# Antibody Fv mutations against a HicB family antitoxin

The target is a type II toxin-antitoxin system HicB family antitoxin from unclassified Boseongicola.

Target sequence: MPDSFGYPAEITLDEDGRHVVTIPDFGWGATDGATLAEALAEARDLLRELIAGAMREARSLPDPSAPSGQQVLVVPPVQIALKAAFYEAFAGQACRGAASLASSASLRAKCGPC

Starting heavy (HC) and light (LC) chains, each numbered sequentially: VH: QVQLKESGPGLVAPSQSLSITCTVSGFSLTSDGVNWVRQPPGKGLEWLGMIFKGGGTFYNSALKSRLSISKDNSKSQVFLKMNSLHTDDTARYYCARQGDEFRLYWGQGTTLTVSS VL: DIQMTQSPASLSASVGETVTITCRASGNIKGGVAWYQQKQGKSPQLLVYYSDLLEDGVPSRFSGSGSGTQYSLKINSLQPEDFGSYYCQHGYYLSSTFGGGTKLEIK

Predicted starting complex, target first:
């Protein structure tokens, strides 16, 4: 259960030695840094952006994969983790009441067929 | 308003090098990356490479040995350099802003002809 | 690198028909697919991103779907302005690949 909303990240060196970070569970998103420490700091911000984007578009957050190979677990800033926890809890409540509250097209889109 | 405009030499001889400049406005190169894509006449789109907001670069593996992408954040310019040109490199060259979810927003493109 | 196999390469259909264009990725790209329309002589224009999200201003007759390695673009009730070429693209990792394209001709 991702109470912290941590996701495995992949770090790759480019030809100039820059560290490039991707977060594969989201299907997109990359960032970079000149050092490993900078790249990991950028990866926290990238993960914040990925989570915020999914919520903005009313999508479920992907289930985190177990880290494999040399992947590093990245945990987002606490503020977005709290928003994500509320988002997940709110989406669950909305689905249980959706038939009686089906006046909102936006709520229907978030839940799908309930 | 977001805009990208490609500017290049138009005509280049084989074996020489290409340099194309992408000038952007309406967004910062420190916030978004830029991709390069080309399209030979009558053919499909071919991704060439990208430069990230922090300056990291990645290239199409088939062309990697001949490509270089760089930028000048203060001038809002991204540069594509390609060495050892062949006639097969004749194409329209696009730069594109990379938005969230890897959405590309394209410039007008500029035509390069490689001919003797 | 992930390869994108797009089909069909060309397609003729009548106004009012529904068509579907597909892309198959050589590996799981987890919804990291965008679809572009390119009219003759113009730059590509984004239609759909992240598999099924419609870009603002794109008519609702366009829709995307898919997961894993299989993705589709569906055009309901074709209009005369829909002719042109269509491309899928993945941007999952440190590289990107376009599908081979589909030329849509409307009769």
């Amino acid at each position: 259960m991702p109470d912290s909303f941590g996701y495995p990240a992949e770090i790759t060196l480019d030809e100039d030695g820059r560290h490039v970070v991707t977060i594969p569970d989201f299907g997109w998103g990359a960032t970079d840094g000149a050092t490993l420490a900078e790249a990991l700091a950028e990866a926290r911000d990238l993960l914040r952006e990925l989570i915020a984007g999914a919520m903005r578009e009313a999508r479920s957050l992907p289930d985190p994969s177990a880290p494999s190979g040399q992947q590093v677990l990245v945990v987002p800033p606490v503020q977005i983790a709290l928003k994500a926890a509320f988002y997940e809890a709110f989406a669950g409540q909305a689905c249980r009441g959706a038939a009686s509250l089906a006046s909102s097209a936006s709520l229907r889109a978030k839940c799908g067929p309930c | 308003q977001v805009q990208l405009k490609e500017s290049g030499p138009g005509l280049v001889a084989p074996s020489q090098s290409l340099s194309i400049t992408c000038t952007v406005s309406g967004f910062s190169l420190t916030s978004d990356g830029v991709n390069w894509v080309r399209q030979p006449p009558g053919k499909g789109l071919e991704w060439l490479g990208m430069i990230f907001k922090g300056g990291g670069t990645f290239y199409n593996s088939a062309l990697k040995s001949r490509l270089s992408i760089s930028k000048d954040n203060s001038k809002s310019q991204v540069f594509l350099k390609m060495n050892s040109l062949h006639t097969d490199d004749t194409a329209r060259y696009y730069c594109a802003r990379q938005g969230d979810e890897f959405r590309l927003y394209w410039g007008q493109g500029t035509t390069l002809t490689v001919s003797s | 690198d992930i390869q994108m196999t797009q089909s069909p390469a060309s397609l003729s259909a009548s106004v009012g028909e529904t068509v579907t264009i597909t892309c198959r990725a050589s590996g799981n790209i987890k919804g990291g697919v965008a679809w572009y329309q390119q009219k003759q002589g113009k730059s590509p224009q984004l239609l759909v991103y992240y598999s099924d999200l419609l870009e603002d201003g794109v008519p609702s007759r366009f829709s995307g779907s898919g997961s894993g390695t299989q993705y589709s673009l569906k055009i309901n009730s074709l209009q005369p302005e829909d002719f042109g070429s269509y491309y899928c693209q993945h941007g999952y990792y440190l590289s990107s690949t376009f599908g081979g394209g589909t030329k849509l001709e409307i009769k």

All structures and outcomes here are computed, and none has been confirmed by experiment.

## LC Tyr50 to Leu

Is this variant predicted to hold the target more tightly than the starting design?

Result: Seemingly not; its grip loosens. Tyr50 hydrogen-bonds to the backbone of target Phe26 and rests against Arg59. Leucine offers neither ring nor hydroxyl, and the variant cannot be placed reliably. The starting design remains the template, the best design so far.

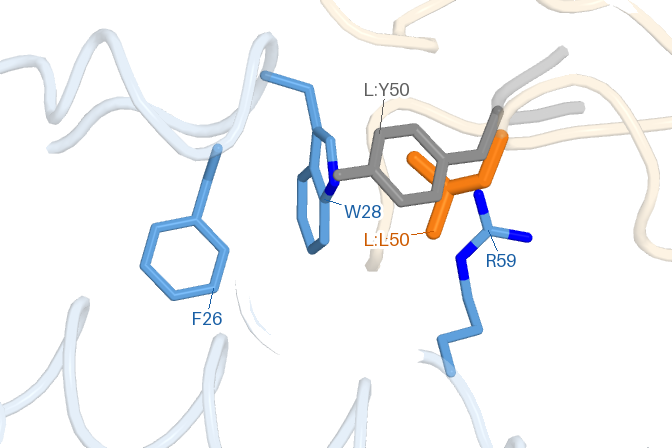
LC Tyr50 (gray) to Leu (orange), with target Phe26, Trp28 and Arg59 (blue). The close-ups each come from a single predicted structure, whose polar contacts are dashed; only those that persist from model to model count as bonds in the text.

## HC Phe58 to Leu

True or false: relative to the template, this mutation would favor predicted binding.

Result: True, and the variant becomes the template. In CDR-H2, Phe58 lies against target Asp14 and Val20, whereas leucine only grazes Val20. HC Asp100 also loses contact with target Trp28. These losses do not explain the gain.

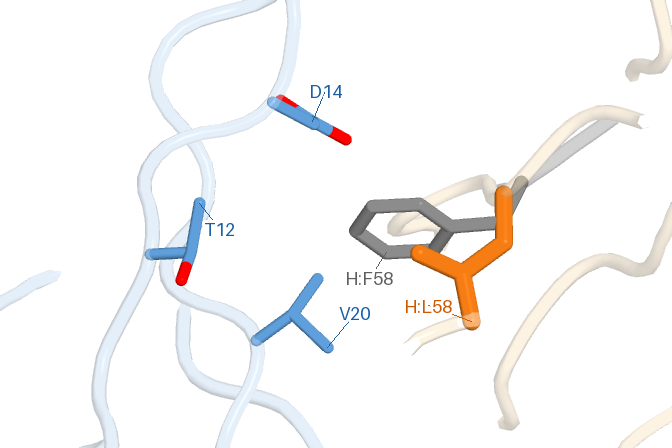
HC Phe58 to Leu, with target Thr12, Asp14 and Val20.

## HC Phe52 to Leu

Is this mutation expected to help or hurt binding?

Result: It helps greatly and is carried forward. Both side chains nestle against target Val20, Ala30, Thr31 and Asp32. Since the partners are unchanged, the smaller, more flexible leucine probably fits this patch better while keeping it covered with hydrophobic surface.

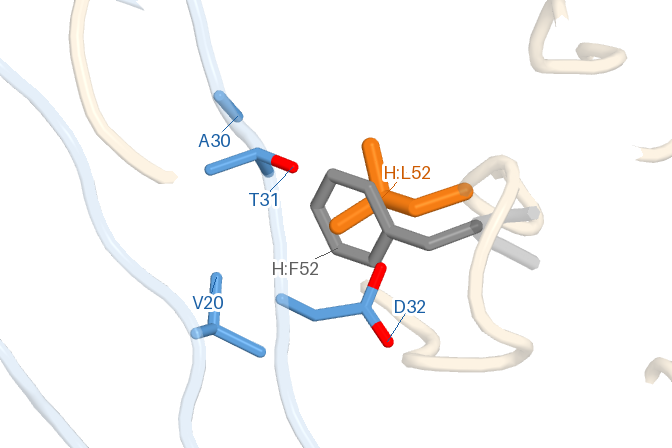
HC Phe52 to Leu, with target Val20, Ala30, Thr31 and Asp32.

## HC Leu52 to Ser

Does the modelled variant hold the target more tightly?

Result: Seemingly not; its grip loosens sharply, so leucine stays. With serine, no trustworthy binding arrangement emerges. It is probably too short and polar to replace leucine against target Val20 and Ala30.

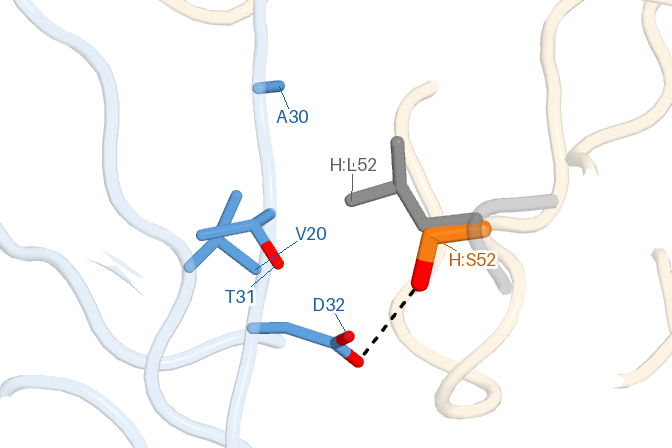
HC Leu52 to Ser, with target Val20, Ala30, Thr31 and Asp32.

## HC Leu52 to Tyr

True or false: this mutation would favor computed binding.

Result: False; it would strongly disfavor it, and the template is unchanged. Leucine's snug contacts give way to an uncertain placement. Phenylalanine already fares worse than leucine here, and an added hydroxyl may worsen the crowding.

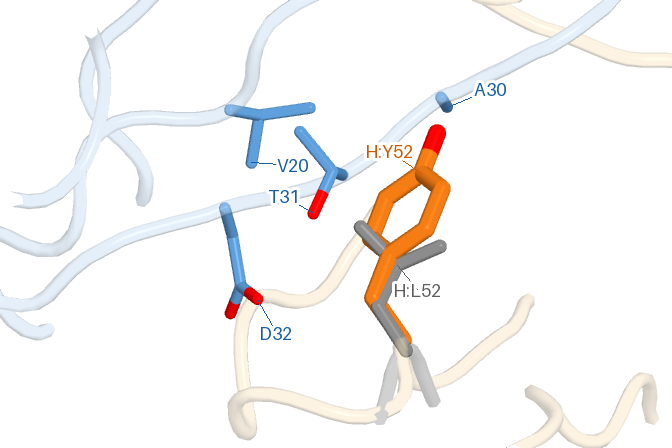
HC Leu52 to Tyr, with target Val20, Ala30, Thr31 and Asp32.

## HC Gly55 to His

Does this mutation help or hurt predicted affinity?

Result: Neither, so glycine stays. Histidine keeps the backbone hydrogen bond to target Asp32 and also leans on Arg18. There appears to be room for this side chain, but little reward.

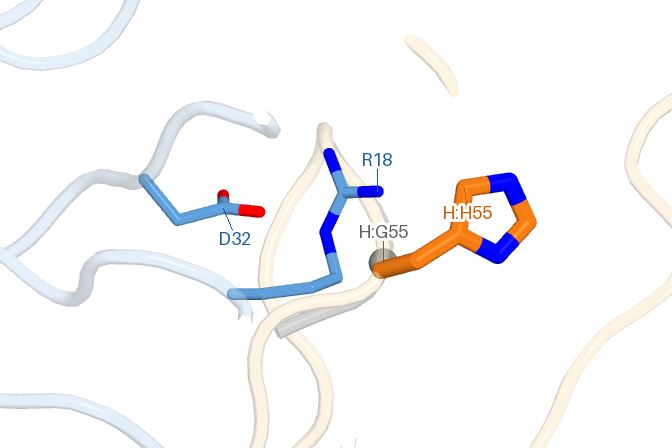
HC Gly55 to His, with target Arg18 and Asp32.

## HC Gly54 to Trp

Is this variant expected to grip the target more firmly?

Result: Seemingly not; its hold weakens and it is set aside. Tryptophan preserves glycine's backbone hydrogen bonds to target Arg18 and Asp32, presses against Asp32 and Glu42, and hydrogen-bonds to Glu42. Elsewhere, LC Asp52 loses its salt bridge to target Arg59. Covering acidic groups with a large ring may cost more than the new contacts return.

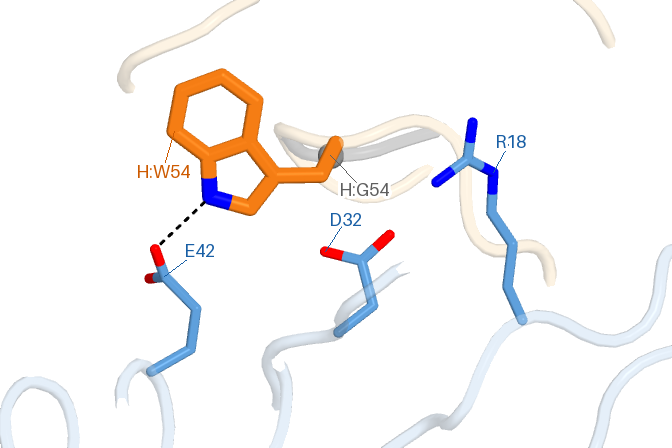
HC Gly54 to Trp, with target Arg18, Asp32 and Glu42.

## HC Gly54 to Tyr

True or false: this mutation would strengthen modelled binding.

Result: False; it would weaken it, so glycine stays. Tyrosine also keeps the backbone bonds, touches target Asp32, Gly33 and Glu42, and hydrogen-bonds to Glu42. No salt bridge is lost this time, which suggests that the bulky ring itself is the problem, perhaps by straining a loop that relies on glycine's flexibility.

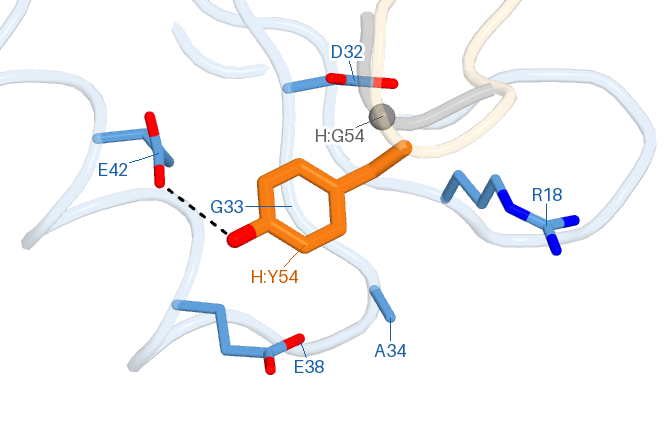
HC Gly54 to Tyr, with target Arg18, Asp32, Gly33 and Glu42.

## LC Leu53 to Tyr

Is this mutation predicted to help or hurt binding?

Result: It hurts and is dropped. Leucine in CDR-L2 sits against target Glu57, while tyrosine hydrogen-bonds to that residue's backbone and lies against Arg59. Target Arg59 trades its salt bridge with LC Asp52 for one with HC Glu101, possibly an unfavorable exchange.

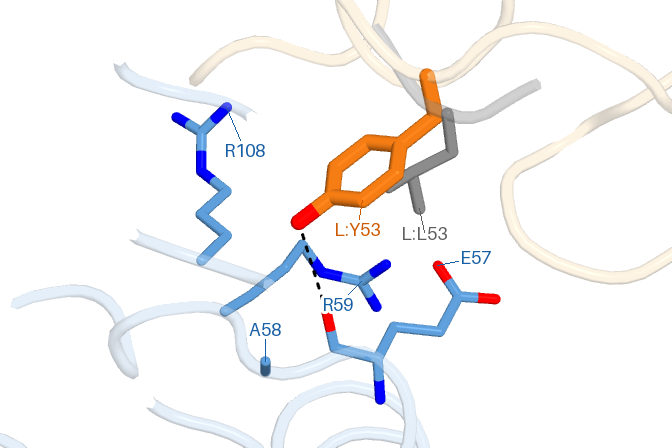
LC Leu53 to Tyr, with target Glu57, Ala58 and Arg59.

## LC Gly32 to Val

Does this variant cling more tightly in the prediction?

Result: Seemingly not; its grip slackens and the template stands. Glycine just brushes target Gly27, whereas valine meets both Gly27 and Trp28. However, LC Tyr92 loses contact with target Pro24, and target Arg59 again switches from LC Asp52 to HC Glu101. The added bulk may displace useful neighbors.

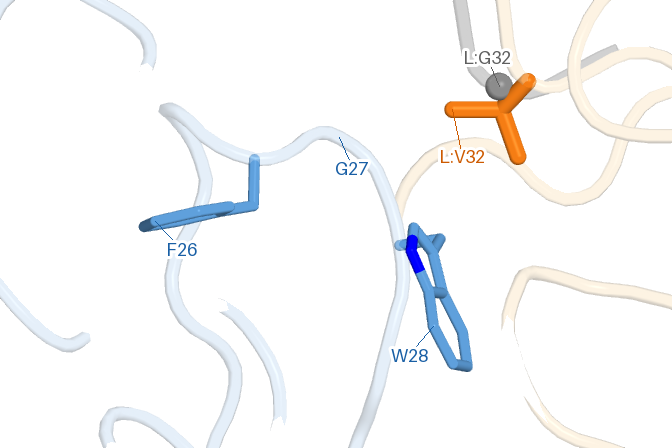
LC Gly32 to Val, with target Phe26, Gly27 and Trp28.

## HC Thr57 to Ala

True or false: this mutation would improve predicted binding.

Result: False; it would strongly disfavor it, so threonine stays. The backbone hydrogen bond to target Asp14 survives, though LC Tyr93 no longer rests on target Glu10. That hardly explains so large a drop; threonine's branched, hydroxyl-bearing side chain may help shape CDR-H2.

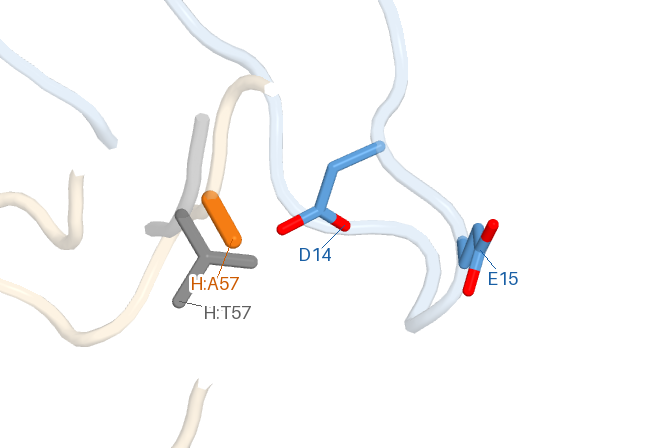
HC Thr57 to Ala, with target Asp14 and Glu15.

## LC Leu94 to Thr

Does this mutation help or hurt computed binding?

Result: Neither, and leucine is kept. In CDR-L3, leucine touches target Thr22, while threonine finds no lasting partner. HC Phe102 gains contact with target Trp28. Either the changes cancel or the Thr22 contact contributes little.

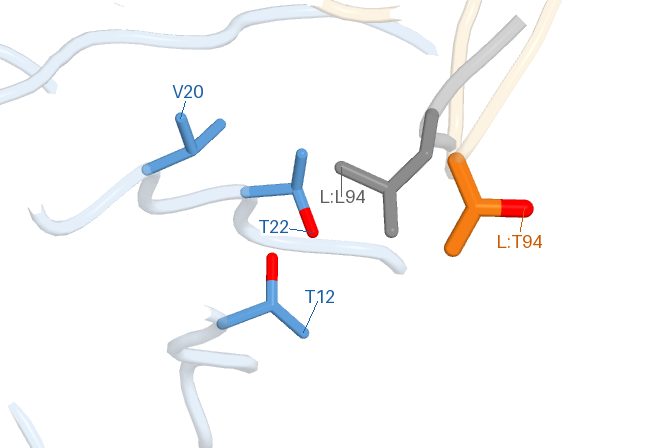
LC Leu94 to Thr, with target Thr12, Val20 and Thr22.

## HC Phe102 to Tyr

Is this variant predicted to hold on more tightly?

Result: Seemingly not; its grip loosens, so phenylalanine stays. Tyrosine settles against target Trp28, which phenylalanine only skims. Closer contact does not explain the decline, though the hydroxyl may be buried without a partner.

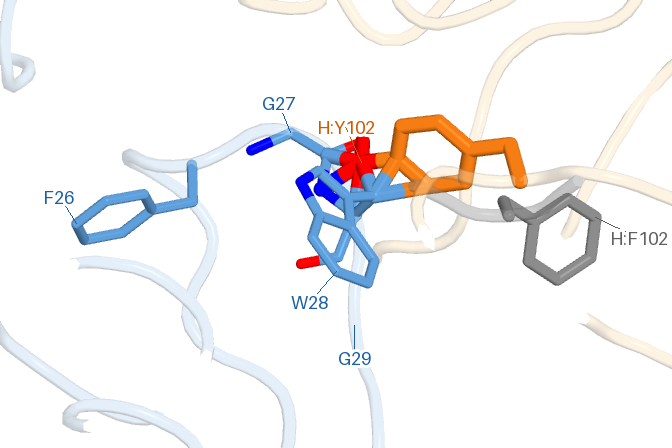
HC Phe102 to Tyr, with target Phe26, Gly27, Trp28 and Gly29.

## LC Tyr50 to His

True or false: this mutation is expected to favor binding.

Result: False; it would disfavor it, and tyrosine stays. In the current template, tyrosine lies against target Phe26, Trp28 and Arg59, with hydrogen bonds to Phe26 and Arg59. Histidine touches and hydrogen-bonds to Trp28 and Arg59 but loses Phe26. Together with the leucine variant, this suggests that the site prefers tyrosine's larger aromatic side chain.

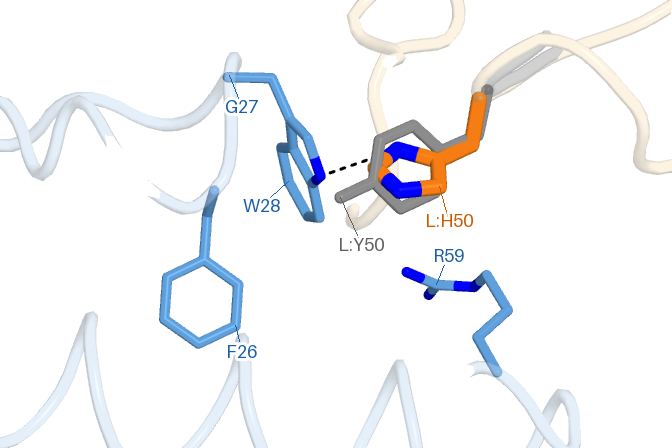
LC Tyr50 to His, with target Phe26, Gly27, Trp28 and Arg59.

## HC Gly56 to His

Does this mutation help or hurt modelled binding?

Result: It hurts badly and is discarded. Histidine retains the backbone bond to target Asp32, hydrogen-bonds to Asp14 and presses into Asp14, Val20 and Asp32. But the binder shifts, separating HC Leu52 from target Val20, HC Thr57 from target Asp14, and LC Lys30 from target Asp25. The ring seems to act as a wedge.

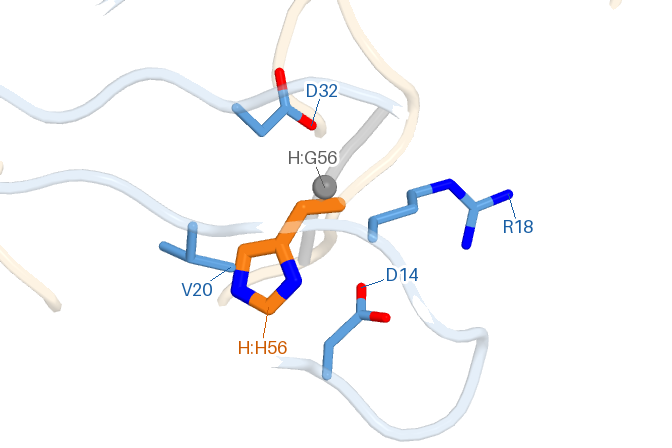
HC Gly56 to His, with target Asp14, Arg18, Val20 and Asp32.

## HC Leu52 to Asn

Is a tighter hold predicted for this variant?

Result: Seemingly not; its grip is far looser, so leucine stays. No dependable complex is predicted. Asparagine is close to leucine in size but polar, so the patch around target Val20 and Ala30 probably needs hydrophobicity as well as fit.

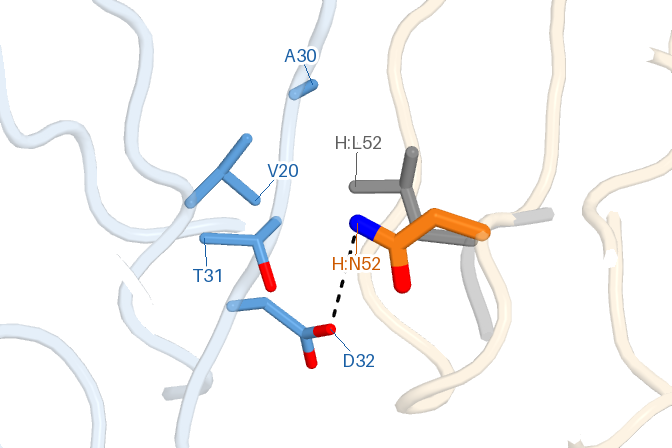
HC Leu52 to Asn, with target Val20, Ala30, Thr31 and Asp32.

## HC Glu101 to Phe

True or false: relative to the template, this mutation would favor predicted binding.

Result: True, and it is carried forward. In CDR-H3, glutamate touches target Trp28, while phenylalanine also reaches helix residues Gly53 and Glu57. A neutral ring plausibly covers this surface better and removes a negative charge near Glu57. LC Lys30 and Tyr92 gain hydrogen bonds to the target's Pro24 backbone, although the LC Lys30 salt bridge to target Asp25 and the LC Tyr50 hydrogen bond to target Phe26 disappear.

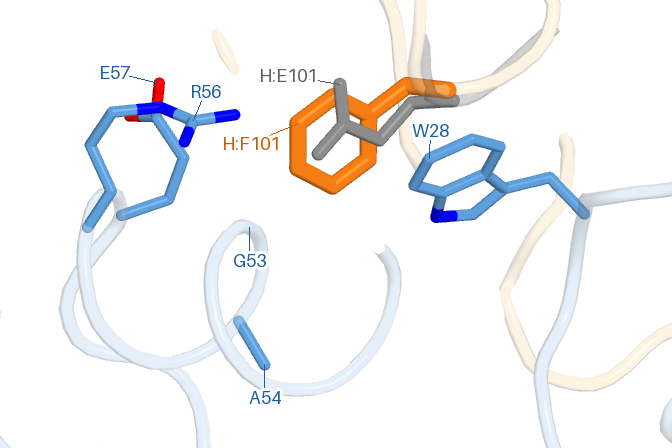
HC Glu101 to Phe, with target Trp28, Gly53, Arg56 and Glu57.

## The final design

The best design combines HC Phe52 to Leu, Phe58 to Leu and Glu101 to Phe. It is predicted to bind far better than the starting design, with a confidently modelled interface.

Final sequences: VH: QVQLKESGPGLVAPSQSLSITCTVSGFSLTSDGVNWVRQPPGKGLEWLGMILKGGGTLYNSALKSRLSISKDNSKSQVFLKMNSLHTDDTARYYCARQGDFFRLYWGQGTTLTVSS VL: DIQMTQSPASLSASVGETVTITCRASGNIKGGVAWYQQKQGKSPQLLVYYSDLLEDGVPSRFSGSGSGTQYSLKINSLQPEDFGSYYCQHGYYLSSTFGGGTKLEIK

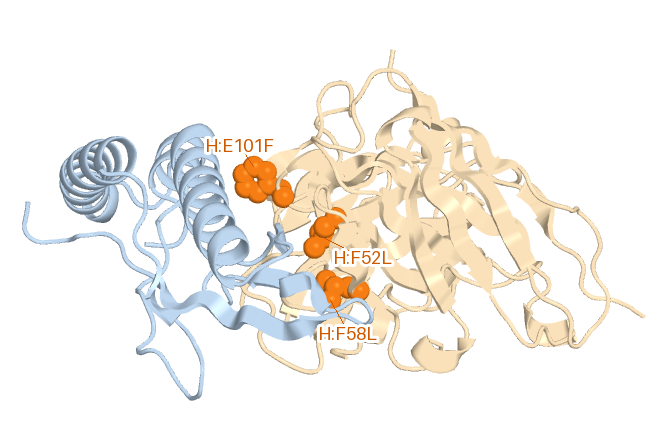
The final complex, with the target pale blue, the binder pale orange and the mutated side chains as orange spheres.

## What this target wants from a binder

Around target Val20 and Ala30, the predictions favor a medium-sized hydrophobic side chain at HC 52, with leucine ahead of both aromatic and polar alternatives. Leucine also beats phenylalanine at HC 58. Between them, HC 54 to 57 form backbone hydrogen bonds to target Arg18, Asp32 and Asp14. This stretch does best with Gly54, Gly56 and Thr57, while position 55 tolerates histidine.

Around target Trp28, the predictions favor phenylalanine at HC 101 and 102 and tyrosine at LC 50, with glycine kept at LC 32 and leucine at LC 53. LC Tyr92 and Tyr93 cover target Pro24, and salt bridges join HC Lys53, Lys64 and Asp100 and LC Asp52 to target Glu42, Glu15, Arg56 and Arg59, respectively, though none of these binder positions is tested by mutation.

The changes to avoid are polar side chains at HC 52, trimming HC Thr57, and bulk at HC 54, HC 56 or LC 32, where added contacts come with weaker predicted binding.